# Designing a nanobody against a Methanocrinis GyrI-like protein

This site poses a mixed chemical problem: covering greasy side chains while satisfying the polar backbone between them. On the target, a GyrI-like domain-containing protein from Methanocrinis, a hydrophobic loop and helix lie beside a strand that leads into a loop bearing acidic residues. Nothing here has been made or tested; all structures and binding outcomes are computed.

Target: MSQYEIKIKNVPALRVASLWGKGLPFAVTVPEAYEELAAWMAKKSIPLPSGSPMGLALYYDDPASVPPEEVRFKVAMPVAAETPE

Starting nanobody: QVQLVETGGGLVQAGGSLRLSCAASGNISGILEMGWFRQAPGKQRELVAAITRGGREFYADSVKGRFTISRDNTKGSVYLQMNSLKPEDTAVYYCAAWVEVAPGLLRAYWGRGTQVTVSS

Structure prediction before any mutation:
Amino acid sequence: MSQYEIKIKNVPALRVASLWGKGLPFAVTVPEAYEELAAWMAKKSIPLPSGSPMGLALYYDDPASVPPEEVRFKVAMPVAAETPE
Amino acid sequence: QVQLVETGGGLVQAGGSLRLSCAASGNISGILEMGWFRQAPGKQRELVAAITRGGREFYADSVKGRFTISRDNTKGSVYLQMNSLKPEDTAVYYCAAWVEVAPGLLRAYWGRGTQVTVSS
Repeated sequence: MSQYEIKIKNVPALRVASLWGKGLPFAVTVPEAYEELAAWMAKKSIPLPSGSPMGLALYYDDPASVPPEEVRFKVAMPVAAETPE
Repeated sequence: QVQLVETGGGLVQAGGSLRLSCAASGNISGILEMGWFRQAPGKQRELVAAITRGGREFYADSVKGRFTISRDNTKGSVYLQMNSLKPEDTAVYYCAAWVEVAPGLLRAYWGRGTQVTVSS
């Protein structure tokens, strides 16, 4: 009767370049943070992952509970495992 | 996953009004922010308006006082009332949503867009 199979798997850790961002609306602030991260990566000669940026965004504050200018988030892009700090 | 479908675009004379609707489907409970963007030929896509789950509204300077964004959290829908339309408002209008897809993890979803044409 079950149509699903649930598995627990080990997955490799992901090395990322990351940057703190702040503020709402996410429609403005998230893309701006990615642009700054990409510019930093280019300056450091760190290649972007294959083609288009498929980055991650993590938010750390409830947008409904925190002043809009205070909402914290982080943007991240995968990098090669050998990438220096 | 979230899918977004825009409706309400069309042709209107300068000074007229249109109301755009965006229906979200799929796992809509995680939507934190929705908004409208537009792209005219030869121009970059730009923010028009955004609204948070809590109802806070944001507008581009070029549309303040003429456009109103609103949201129905229970339906995952967002609306854009566009009044006093000008030919420079002519563009494809896209709906977008920022969604919590896992605890603390944010992802953006985009609609296919709807054409708005304002004739002089």

Numbering is sequential along each chain, and every change is to the binder. Initially, CDR1 Glu33 hydrogen-bonds to the backbone of target Phe26 and Ala27, CDR2 Phe58 covers target Leu24 and Pro25, and CDR3 pairs with the target strand at Ala57 and Tyr59. This is the first lead.

## Glu33 to Leu, Gly104 to Tyr

The predicted affinity of the design with Glu33 to Leu and Gly104 to Tyr comes out behind the current lead. No reliable pose emerges. Leucine cannot reproduce glutamate's side-chain hydrogen bonding, a plausible cost, though tyrosine also adds bulk where CDR3 bonds to target Tyr59.

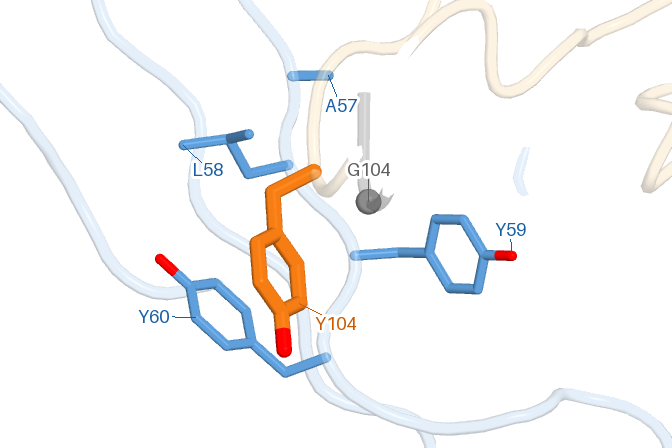
Gly104 to Tyr, overlaid on the earlier pose near target Leu58 and Tyr59, with the old residue gray, the new orange and the target blue. Here and below, any dashes link polar atoms that lie close in one sampled model; a bond that most other predictions lack is treated as absent in the text.

## Trp98 to Leu, Leu106 to Phe

Changing Trp98 to Leu and Leu106 to Phe appears detrimental to predicted binding. Both original CDR3 side chains lie against target Phe26, and the variant has no dependable pose. Shrinking one while enlarging the other may spoil their shared fit around that ring.

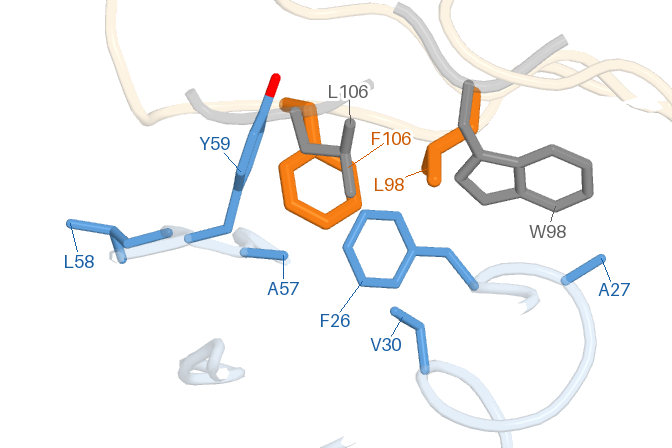
Trp98 to Leu and Leu106 to Phe around target Phe26 and Ala57.

## Gly104 to Arg

Introduced alone, Gly104 to Arg is a predicted improvement for binding. The backbone bond to target Tyr59 survives. Further along CDR3, Arg107 now touches target Leu56, and Ala108 forms a backbone bond with target Gly55. Replacing flexible glycine may steady the strand pairing. This becomes the current lead.

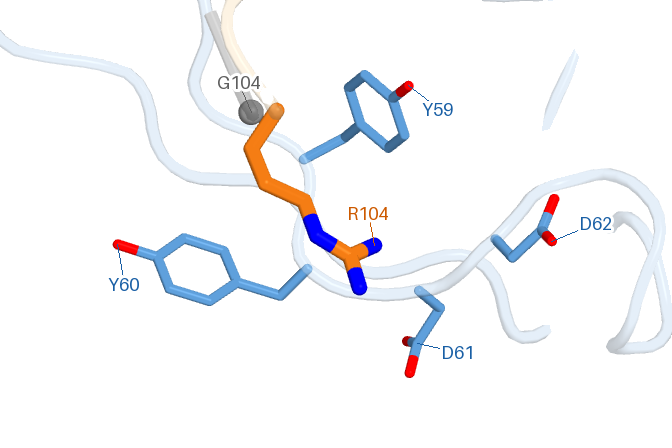
Gly104 to Arg beside target Tyr59 through Asp62.

## Leu105 to Tyr, Leu106 to Met

With Leu105 to Tyr and Leu106 to Met, the binder is predicted to outbind the current lead. Tyrosine keeps the contact with target Leu58. Methionine keeps the backbone bond to target Ala57 and packs against that residue as well as Phe26 and Tyr59, perhaps helped by its flexibility. Binder Leu32 gains target Phe26 and Pro63, and binder Thr52 gains target Leu24, although Trp98 and Arg107 give up some packing. Both changes carry forward, their contributions unresolved.

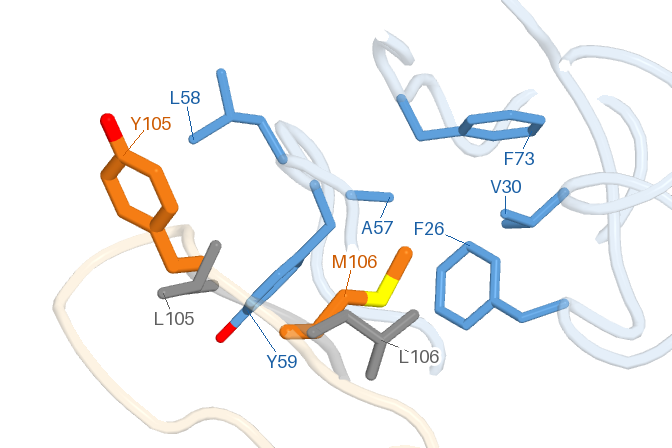
Leu105 to Tyr and Leu106 to Met among target Phe26, Ala57, Leu58 and Tyr59.

## Leu32 to Ser, Glu33 to Gln

As a result of Leu32 to Ser and Glu33 to Gln, predicted affinity falls sharply. The model finds no convincing pose. Serine withdraws hydrophobic cover from target Phe26, Tyr59 and Pro63, while neutral glutamine may accept backbone hydrogen bonds less well than glutamate.

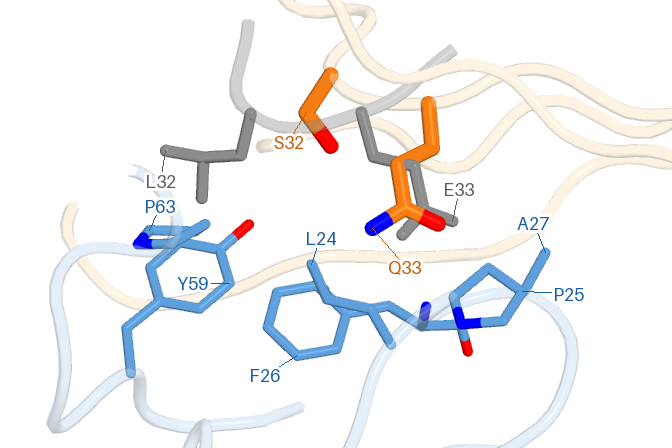
Leu32 to Ser and Glu33 to Gln near target Phe26, Ala27 and Tyr59.

## Phe58 to Val, Arg107 to Ala

The design with Phe58 to Val and Arg107 to Ala comes out far behind in computed affinity. Valine reaches target Pro25 but not Leu24, and position 107 only grazes the target either way. Binder Leu32 loses packing, and the lead's salt bridge between binder Arg53 and target Asp62 breaks. Losing the ring seems the likelier cause.

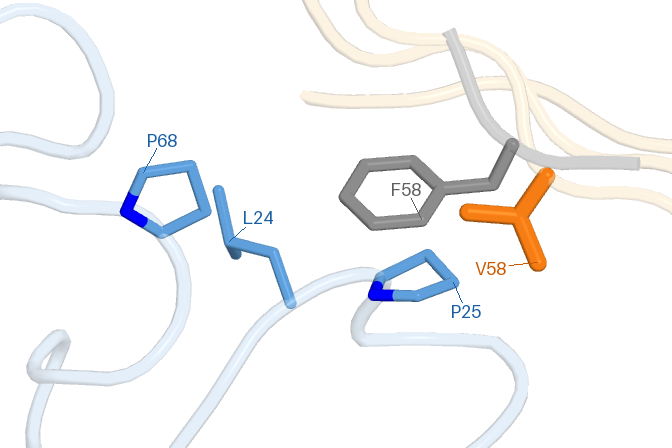
Phe58 to Val beside target Leu24 and Pro25.

## Arg53 to Lys, Phe58 to Thr

Changing Arg53 to Lys and Phe58 to Thr appears harmful to modelled binding. Lysine keeps the charge but not the bridge to target Asp62, possibly because it lacks arginine's reach and forked tip. Threonine, like valine, falls short of target Leu24.

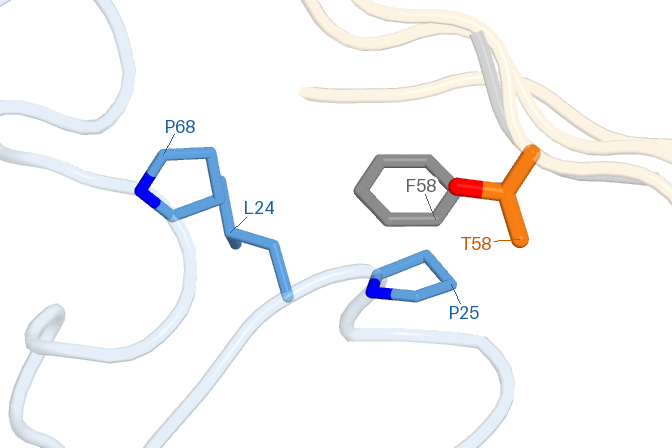
Phe58 to Thr beside target Leu24 and Pro25.

## Leu32 to Ala, Tyr105 to Trp

Together, Leu32 to Ala and Tyr105 to Trp are a large predicted setback, leaving no trustworthy pose. Alanine is probably too short to span target Phe26, Tyr59 and Pro63, although tryptophan's bulk against target Leu58 could also contribute.

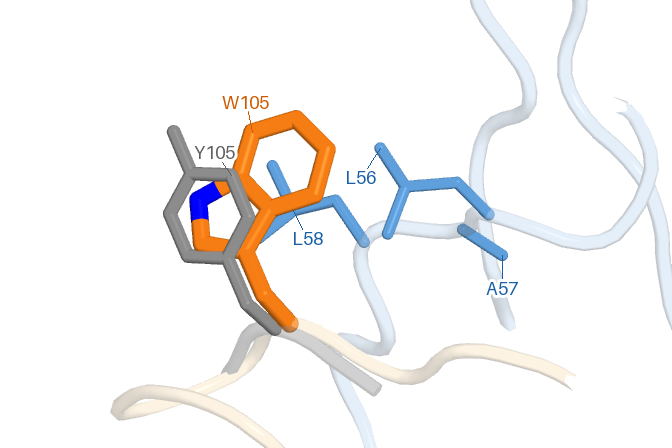
Tyr105 to Trp near target Leu58.

## Gly54 to Ser, Arg56 to Glu

With Gly54 to Ser and Arg56 to Glu in CDR2, the binder is expected to underperform the current lead. Glycine skims target Pro63 and Ala64, whereas serine makes no lasting contact. Glutamate still rests on target Pro68, but Arg53 loses its salt bridge. Negative charge may be unwelcome near the target's acidic loop.

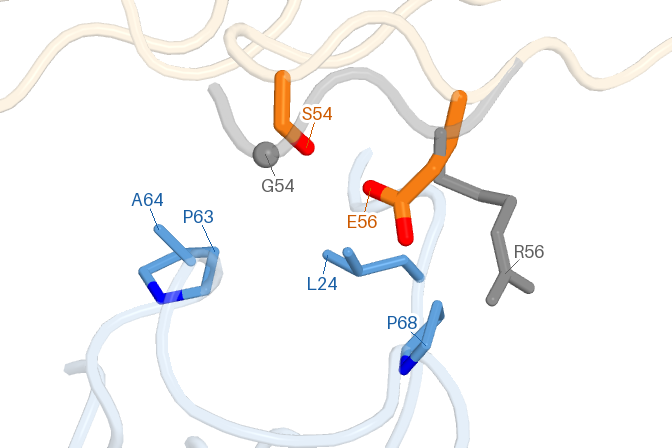
Gly54 to Ser and Arg56 to Glu near target Pro63, Ala64 and Pro68.

## Gly54 to Ser, Trp98 to Tyr

After Gly54 to Ser and Trp98 to Tyr, predicted affinity decreases. Serine now meets target Ala64. Tyrosine retains target Phe26 and Val30 and adds Ala27, but loses Gly55 and Leu56, suggesting that the larger indole better bridges helix and strand. Binder Leu32 and Thr52 also lose packing.

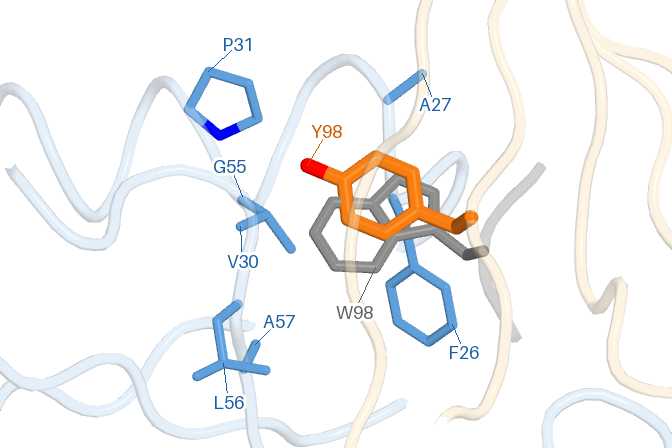
Trp98 to Tyr between target Phe26, Val30 and Leu56.

## Gly54 to Pro

The computed affinity of the Gly54 to Pro design trails the current lead. Proline contacts target Ala64 and CDR3 gains packing, but binder Leu32 loses target Phe26 and Pro63, and Thr52 loses target Leu24. Since serine designs also disturb Leu32, the CDR2 turn may need glycine's small size or backbone freedom.

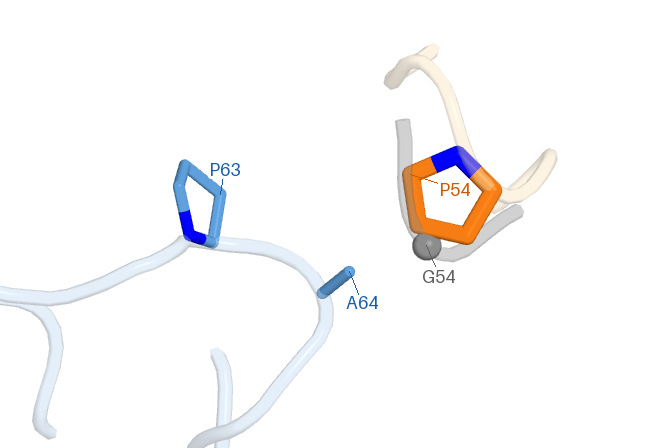
Gly54 to Pro beside target Pro63 and Ala64.

## Arg56 to Tyr, Tyr105 to His

Changing Arg56 to Tyr and Tyr105 to His appears beneficial to predicted binding. The positions keep their respective target partners, Pro68 and Leu58, and aromatic rings generally pack well on proline. Binder Arg104 gains target Leu58, while Trp98 and Ala108 lose contacts around target Gly55. These trades do not clearly explain the gain, but the pair enters the current lead.

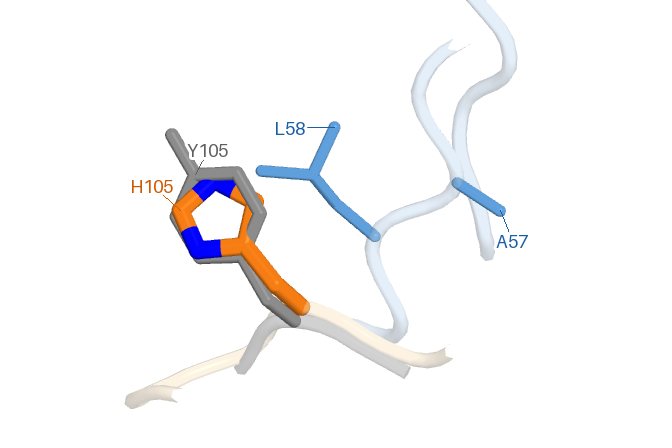
Tyr105 to His beside target Ala57 and Leu58.

## His105 to Tyr, Ala108 to Phe

Introduced together, His105 to Tyr and Ala108 to Phe improve modelled binding. The restored tyrosine still lies on target Leu58, and position 108 has no stable target contact before or after. Binder Tyr56 takes over target Leu24 from Phe58, which gains target Val28, and Trp98 reaches target Ala57. The benefit may therefore be indirect. Both changes are kept.

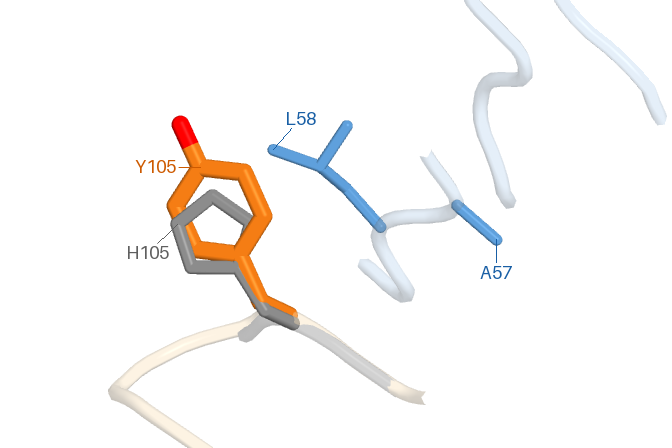
His105 to Tyr beside target Ala57 and Leu58.

## Gly54 to Ser, Glu100 to Asp

With Gly54 to Ser and Glu100 to Asp, the binder is predicted to fall far short of the current lead. Serine touches target Ala64, and in CDR3 aspartate preserves the hydrogen bond and packing with target Tyr59. Yet Leu32 loses packing and Arg53 its bridge. Such losses accompany serine in other designs, so the shorter acid cannot be singled out.

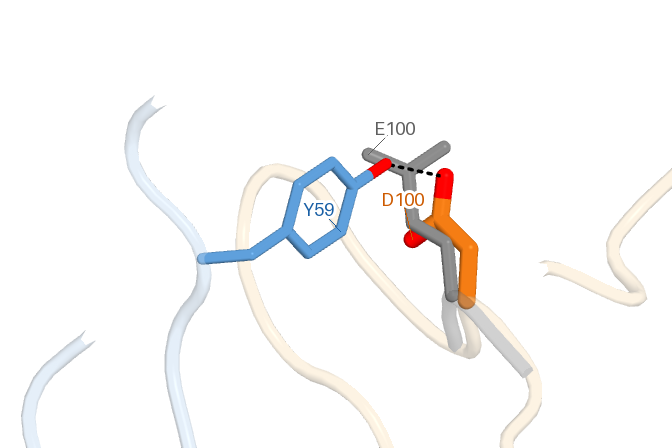
Glu100 to Asp beside target Tyr59.

## Tyr56 to Ile, Arg104 to Thr

As a result of Tyr56 to Ile and Arg104 to Thr, expected affinity drops. Isoleucine holds target Pro68 but cedes Leu24 to binder Phe58. Threonine keeps the main-chain pairing with target Tyr59, but lacks arginine's additional bond to that backbone and its packing on target Leu58 and Tyr60. Reach seems useful at both positions.

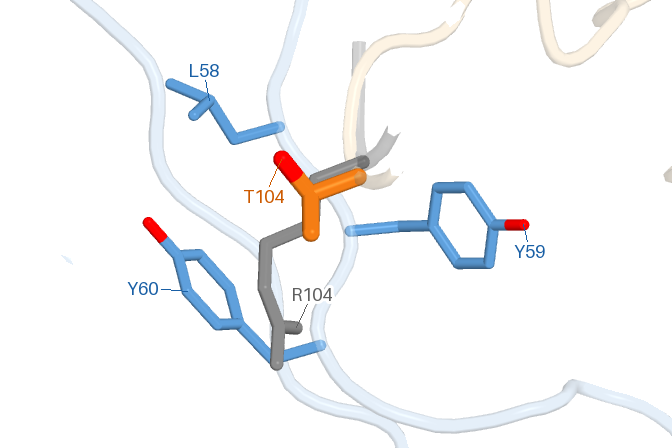
Arg104 to Thr beside target Leu58, Tyr59 and Tyr60.

## Leu32 to Asp, Phe58 to Leu

The design with Leu32 to Asp and Phe58 to Leu comes out far behind in predicted affinity, without a credible pose. Aspartate would bury charge against target Phe26, Tyr59 and Pro63, and leucine removes the ring covering target Pro25 and Val28. Either could be costly.

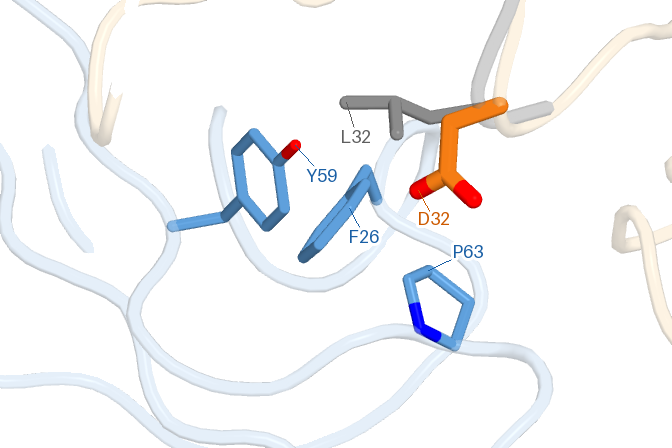
Leu32 to Asp, overlaid on the earlier pose among target Phe26, Tyr59 and Pro63.

## The final design

The best design carries Arg56 to Tyr, Gly104 to Arg, Leu105 to Tyr, Leu106 to Met and Ala108 to Phe. It is predicted to bind far better than the start, with a confidently modelled interface.

Final nanobody: QVQLVETGGGLVQAGGSLRLSCAASGNISGILEMGWFRQAPGKQRELVAAITRGGYEFYADSVKGRFTISRDNTKGSVYLQMNSLKPEDTAVYYCAAWVEVAPRYMRFYWGRGTQVTVSS

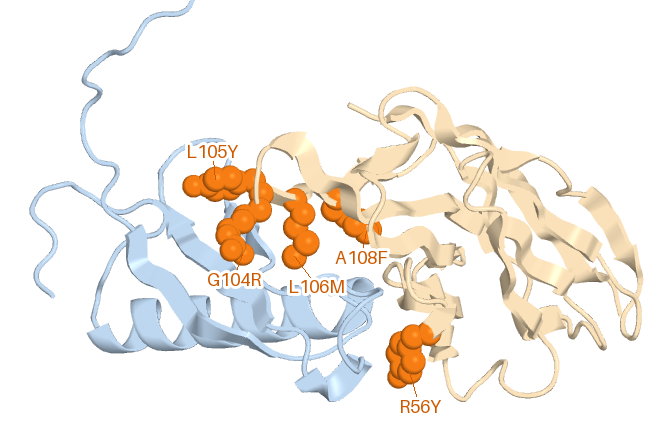
The final complex, with the target pale blue, the binder pale orange and changed side chains as orange spheres.

## What the target wants

The predictions favor hydrophobic cover around target Phe26 from binder Leu32, Trp98 and Met106, with aromatic rings at binder 56 and 58 over target Leu24, Pro25, Val28 and Pro68. They favor CDR3 backbone pairing with target Ala57 and Tyr59, supported by a long arginine at 104 and tyrosine at 105. The preferred polar anchors are binder Glu33 at the target's Phe26–Ala27 backbone, Arg53 at target Asp62, and Glu100 at target Tyr59.

They disfavor small or polar residues at binder 32, smaller side chains at 58 or 98, negative charge at 56, and replacing Gly54. Only Gly104 to Arg and Gly54 to Pro are examined alone, so the other preferences remain inferences from paired changes.